Designing a nanobody against a Bacillales adhesin

The nanobody covers a patch of a Bacillales adhesin made mostly of strands, where glycines lie among hydrophobic side chains and polar residues sit nearby. The target shown may be one domain of the protein.

Target sequence: MNVTSDAVEFLKSVVEEKGAEGIRFFKAGEGCCGPSFGLGLDPSQESDQIHQLDGLQLAVDAELKDSVDAITLDVEETPEGPQIVMLGGNAC

Starting nanobody: EVQLVESGGGLVQPGGSLTLSCAASGFTSSIKNMAWYRQAPGKKRELVAGIEELIAPEYMDSVKGRFTISRDNAKNSVYLQMNSLRAEDTAVYYCAAVSYEGGKYTTYWGQGTLVTVSS

Structures and outcomes here are computational: a prediction, not an assay, settles each one. Numbering is sequential along each chain and follows no antibody scheme. Each design mutates the best binder so far, the incumbent, and is compared with it.

Would you classify Y100N as affinity-enhancing, affinity-reducing or neutral?

Result: Predicted neutral, so the incumbent stays. In the binder's CDR3, Tyr100 rests against target Asp42. Asparagine keeps that contact and adds a hydrogen bond, while binder Asn33 loses touch with target Phe26. The ring seems dispensable here.

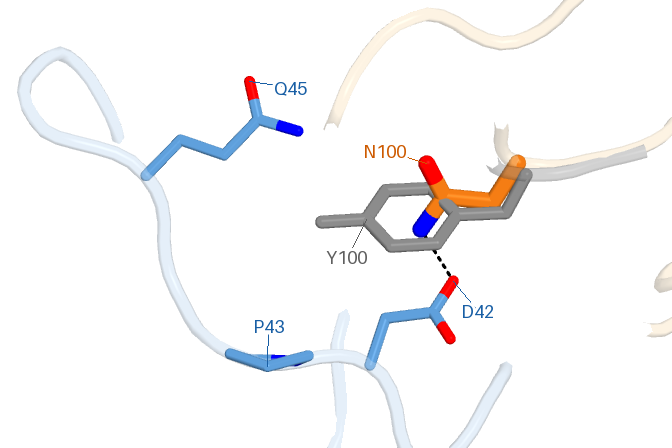
Y100N beside target Asp42, Pro43 and Gln45, with the old side chain gray, the new one orange and target residues blue. Here and below, any dashes link polar atoms that lie close in one sampled model; the text counts only contacts that most of the models share.

How would you characterise the impact of Y105R on the bound state?

Result: The modelled bound state is greatly destabilised, and the mutation is dropped. Tyr105 in CDR3 lies against target Phe26 and hydrogen-bonds to target Asp42. Arginine could in principle pair with that acid, but no reliable binding arrangement emerges.

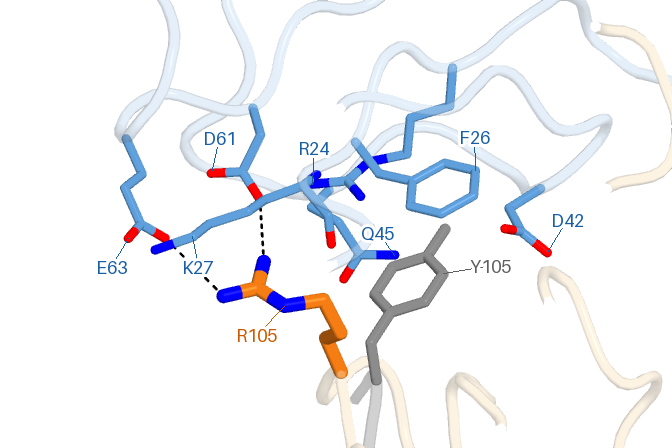
Y105R near target Arg24, Phe26 and Asp42.

Briefly: N33I, L54W and P57L together, and binding?

Result: They are predicted to impair it, and none is kept. In CDR1, Ile33 retains asparagine's contact with target Phe26 but loses target Ala28. In CDR2, Trp54 reaches target Leu11 and trades a backbone hydrogen bond with target Ile84 for a bond to the backbone of target Leu39. Binder Leu57 leans on target Gln83, which proline only grazed, and forms backbone bonds with target Ile84 and Met86.

The binder shifts, separating its Lys32 from target Phe26 and its Ile55 from target Gly38 and Leu39. These losses may outweigh the gains, but no single mutation can be blamed.

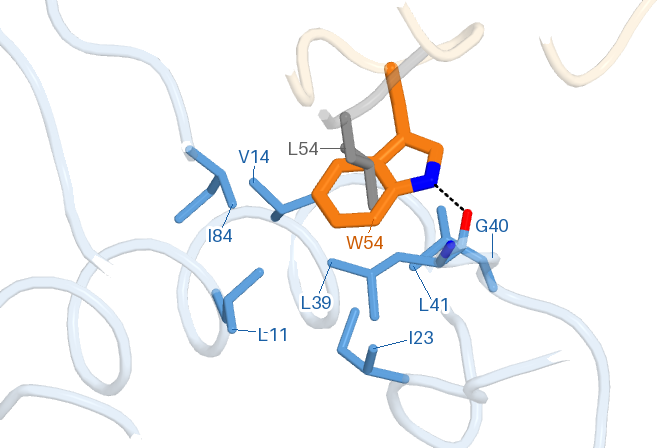
L54W among target Leu11, Val14, Leu39 and Ile84.

Would the nanobody bind better or worse after Y105F?

Result: Much worse, the prediction says, so tyrosine stays. Phenylalanine keeps the ring that meets target Phe26 but lacks the hydroxyl for bonding to target Asp42. The binder can no longer be placed with confidence, which suggests that the hydroxyl matters.

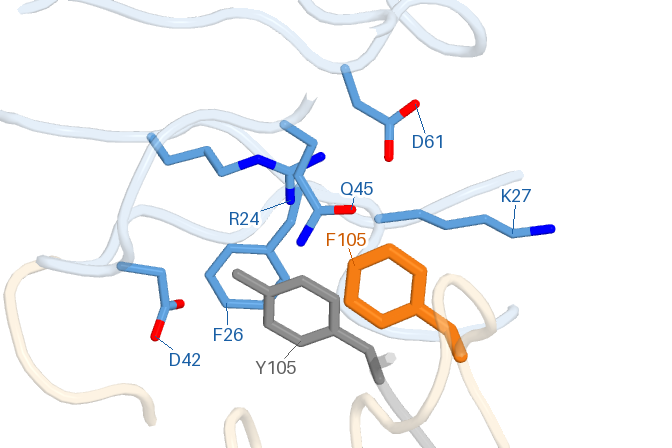
Y105F beside target Arg24, Phe26 and Asp42.

If you tried V98I, what outcome for binding would you anticipate?

Result: A predicted decline, leaving the incumbent in place. Val98 in CDR3 touches target Ala28. The larger isoleucine also reaches target Phe26, but binder Asn33 loses its own contact with target Ala28. The extra carbon may crowd an already snug spot.

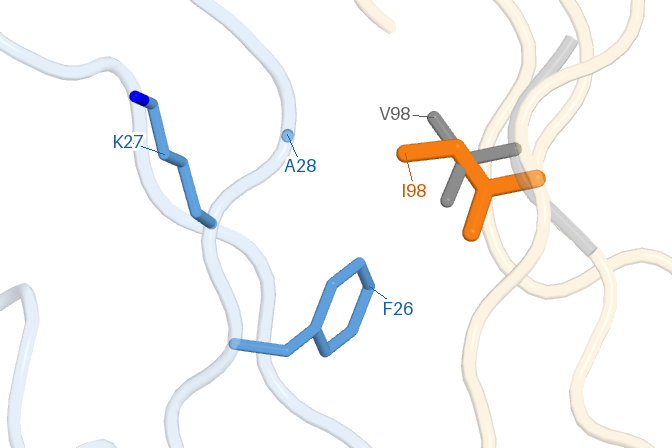
V98I next to target Phe26, Lys27 and Ala28.

Does K32Y improve binding, or is it a liability?

Result: In this incumbent it is a large predicted liability, and is rejected. Lys32 in CDR1 lies along target Phe26 and forms a salt bridge with target Asp42. Tyrosine removes the charge and leaves the binder's placement uncertain. This version of the interface may depend on that bridge.

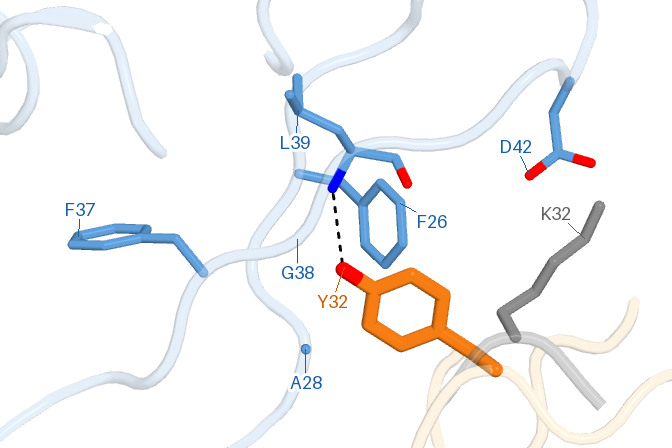
K32Y near target Phe26, Leu39 and Asp42.

Is the L54E variant affinity-enhancing, affinity-reducing or neutral?

Result: Computed to be strongly affinity-reducing, so leucine remains. Leu54 in CDR2 nestles against target Leu39 while its backbone bonds to target Ile84. Glutamate yields no dependable complex, plausibly because burying a charge on this hydrophobic patch is costly.

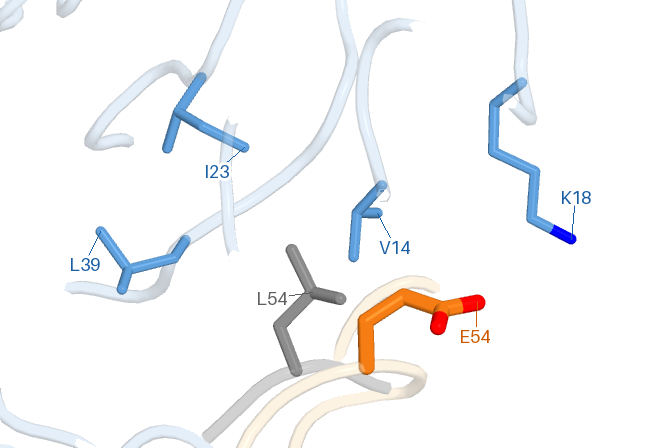
L54E beside target Val14, Lys18, Ile23 and Leu39.

What does Y100R do to the bound state?

Result: It destabilises the modelled bound state, and is set aside. Where tyrosine simply touches target Asp42, arginine adds a salt bridge to it, plus hydrogen bonds to target Gln45 and the backbone of target Pro43. However, it approaches the positive target Arg24, and binder Gly103 loses its backbone bond to target Gln45. Repulsion and the lost bond may cost more than the new contacts repay.

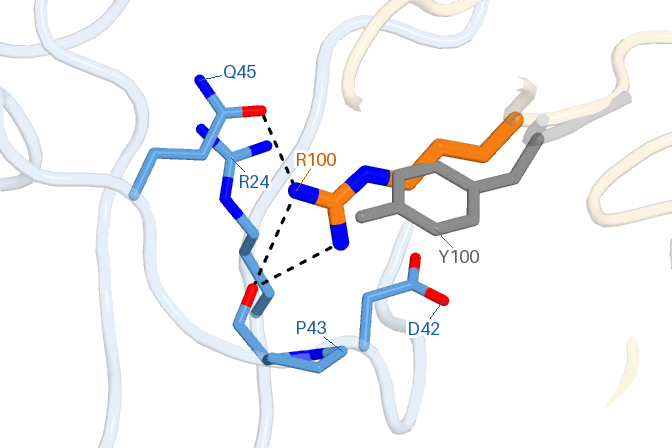
Y100R among target Arg24, Asp42, Pro43 and Gln45.

In a word or two: E52N and binding?

Result: Predicted to improve it, and this design becomes the incumbent. Glu52 in CDR2 sits on target Gly38 and hydrogen-bonds to the backbone of target Leu39. Asparagine keeps the bond without the glycine contact, and binder Asn33 parts from target Phe26. A shorter, neutral side chain probably pays less to shed water against this stretch of backbone.

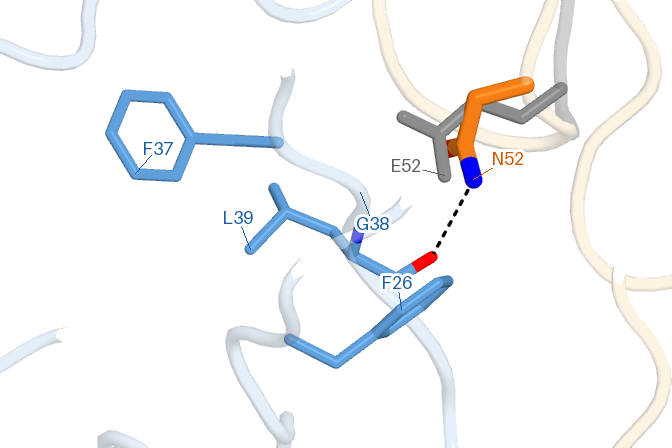
E52N beside target Phe37, Gly38 and Leu39.

Would binding be better or worse after Y105A?

Result: Worse, as modelled, so the E52N incumbent stands. Alanine gives up tyrosine's contacts with target Phe26 and Asp42 and only brushes target Lys27. Binder Tyr100 gains a hydrogen bond to target Arg24, while binder Gly103 loses its bond to target Gln45. Losing the ring and hydroxyl likely explains the decline. The contacts do not explain why it is milder than with phenylalanine or arginine, though the incumbent also differs.

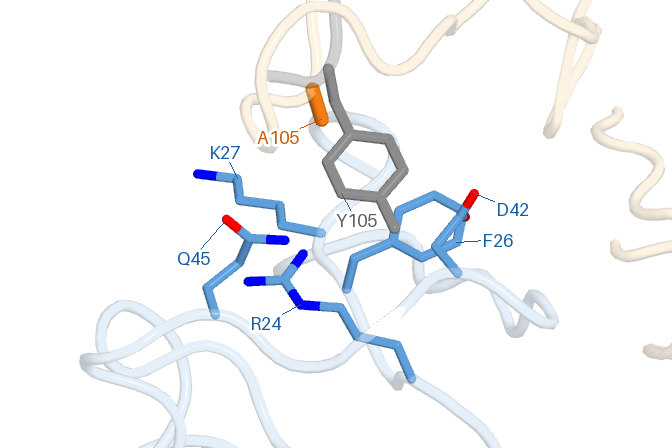
Y105A near target Phe26, Lys27 and Asp42.

What would you anticipate for binding if you tried A56R?

Result: A predicted improvement, and A56R joins E52N in the incumbent. Ala56 in CDR2 touches target Gln83. Arginine instead stretches across target Val85 and Glu76, forming a salt bridge with the latter, and preserves the backbone bond to target Ile84. The gain plausibly comes from reaching a complementary charge without disturbing that backbone pairing.

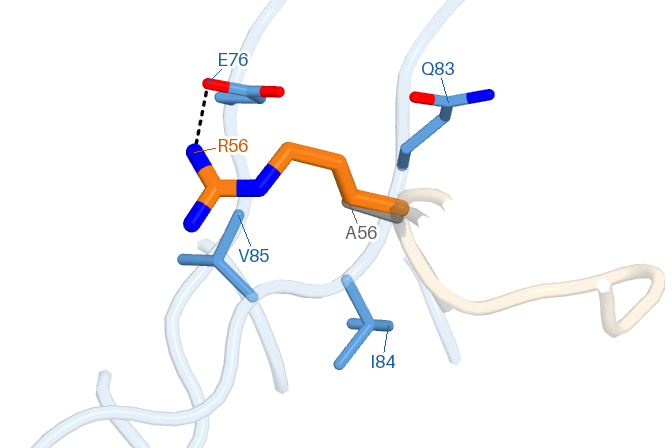
A56R with target Glu76, Gln83, Ile84 and Val85.

Do E58I, G103Q and Y105F together improve binding, or are they a liability?

Result: They are a severe predicted liability, and all are discarded. In the incumbent, Glu58 of CDR2 hydrogen-bonds to target Ser36, while Gly103 and Tyr105 of CDR3 bond to target Gln45 and Asp42 respectively. The mutant has no trustworthy placement. Y105F was very damaging alone and may suffice here, so the other mutations cannot be judged.

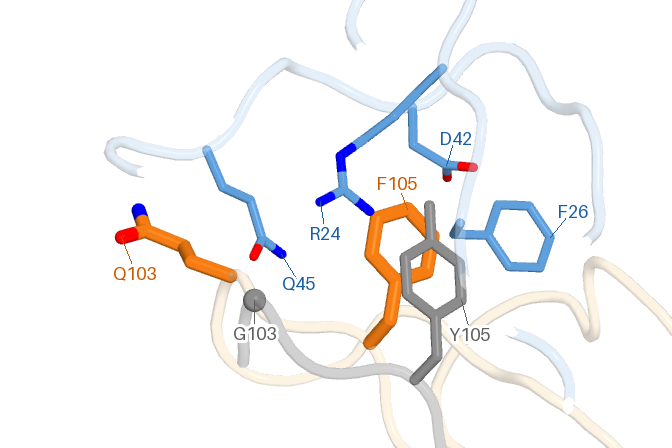
Y105F and G103Q near target Arg24, Phe26, Asp42 and Gln45.

With E52N and A56R in place, would you classify K32Y as affinity-enhancing, affinity-reducing or neutral?

Result: Predicted neutral, and the incumbent keeps lysine. Tyrosine loses the salt bridge but lies against target Phe26, Gly40 and Asp42, hydrogen-bonding to that aspartate and the backbone of target Leu41. Binder Asn33 gains a bond to the backbone of target Phe37. Perhaps the revised CDR2 now holds the binder steady enough for tyrosine to find substitute contacts. A mutation's effect can depend on the rest of the sequence.

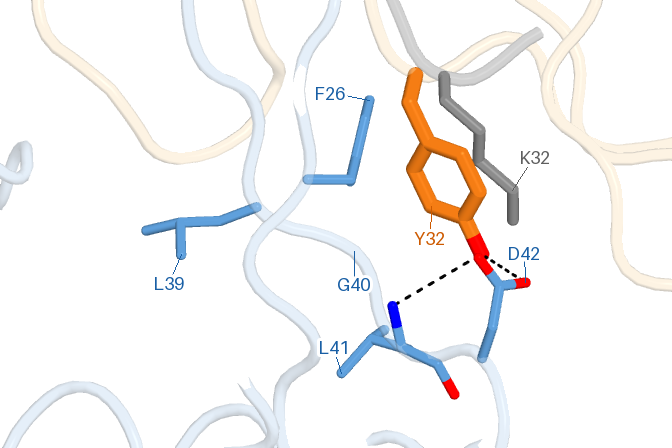
K32Y beside target Phe26, Gly40, Leu41 and Asp42.

How would you describe the effect of S30D on the bound state?

Result: The computed bound state is stabilised, and S30D is carried forward. Neither serine nor aspartate at this CDR1 position makes lasting contact with the target, so contacts do not explain the gain. An effect on loop shape is one possibility.

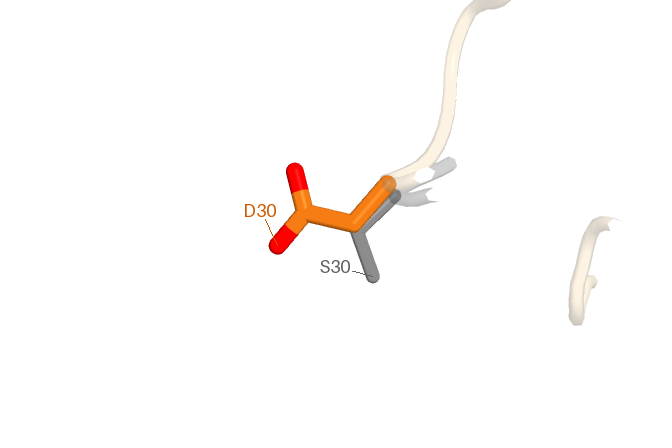
S30D, with no target residue close enough to be drawn.

Briefly: T28I, S99A and K104R together, and binding?

Result: They are expected to improve it, and all enter the incumbent. Position 28 in CDR1 and positions 99 and 104 in CDR3 have no persistent target contact before or after. Elsewhere, binder Tyr100 gains packing against target Pro43 and binder Tyr105 against target Asp42, although binder Asp30 now approaches that same negative charge. The loops may settle more favourably, but no mutation can be credited individually.

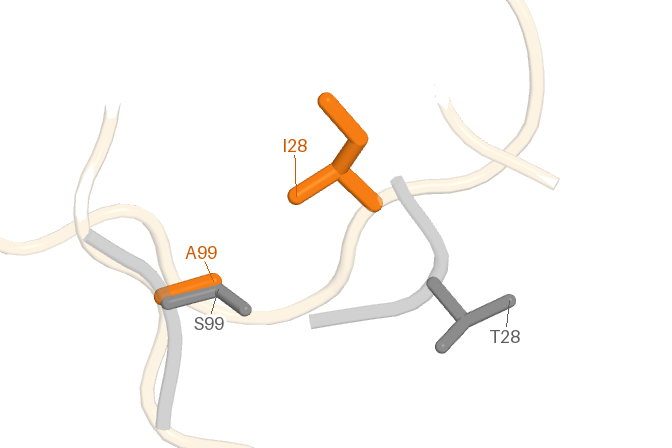
T28I and S99A, with no target residue near enough to show.

Would the nanobody bind better or worse after K32F, N33W and I55Y?

Result: Far worse, by prediction, and the incumbent is retained. In CDR1, Lys32 pairs with target Asp42, and Asn33 touches target Phe26 and Ala28 and bonds to the backbone of target Phe37. In CDR2, Ile55 covers target Gly38, Leu39 and Met86. With aromatic rings at all these positions, no convincing complex appears. Crowding and lost polar bonds are plausible causes, but the mutations' effects cannot be separated.

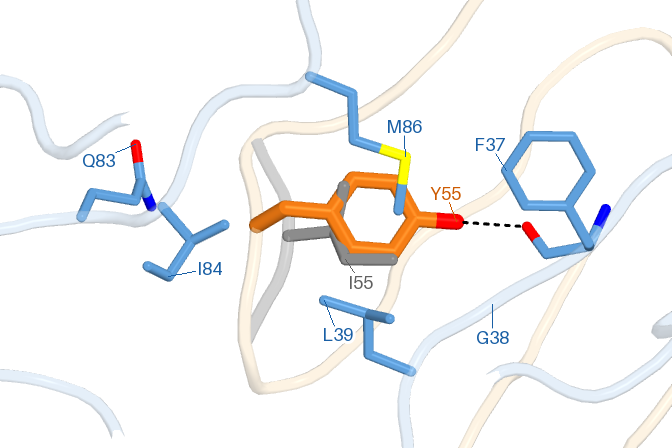
I55Y among target Gly38, Leu39, Ile84 and Met86.

The best design overall carries T28I, S30D, E52N, A56R, S99A and K104R. It is predicted to bind far better than the starting nanobody, and its interface is modelled with confidence.

Final nanobody: EVQLVESGGGLVQPGGSLTLSCAASGFISDIKNMAWYRQAPGKKRELVAGINELIRPEYMDSVKGRFTISRDNAKNSVYLQMNSLRAEDTAVYYCAAVAYEGGRYTTYWGQGTLVTVSS

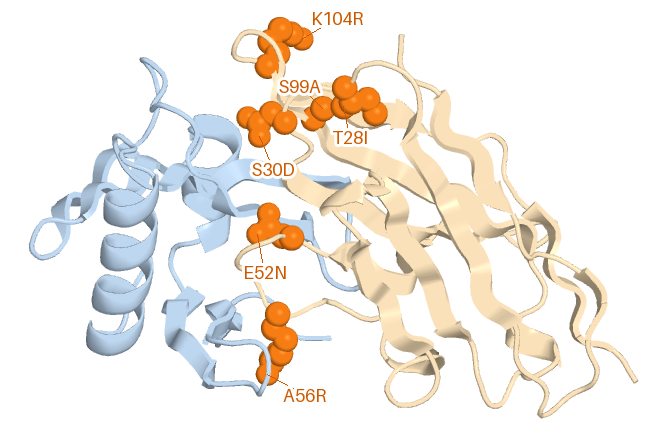
The whole final complex, with the target pale blue, the binder pale orange and side chains that differ from the start as orange spheres.

What does this target want from a binder? Around target Phe26 and Asp42, the predictions favor tyrosine at binder position 105, supplying both ring and hydroxyl. Lysine suits binder position 32, where tyrosine is tolerated only after the CDR2 changes. Nearby, binder position 98 prefers valine to isoleucine, and position 100 accepts neutral tyrosine or asparagine.

In CDR2, the predictions favor neutral Asn52 against the backbone of target Leu39, hydrophobic Leu54 and Ile55 around it, and Arg56 reaching target Glu76, with the backbone bonds to target Ile84 intact. Binder Asp30 and the combination of Ile28, Ala99 and Arg104 also help, perhaps indirectly. The changes to avoid in the binder are replacing Tyr105, putting an acid at position 54 or arginine at position 100, and introducing several bulky residues across CDR1 and CDR2 at once.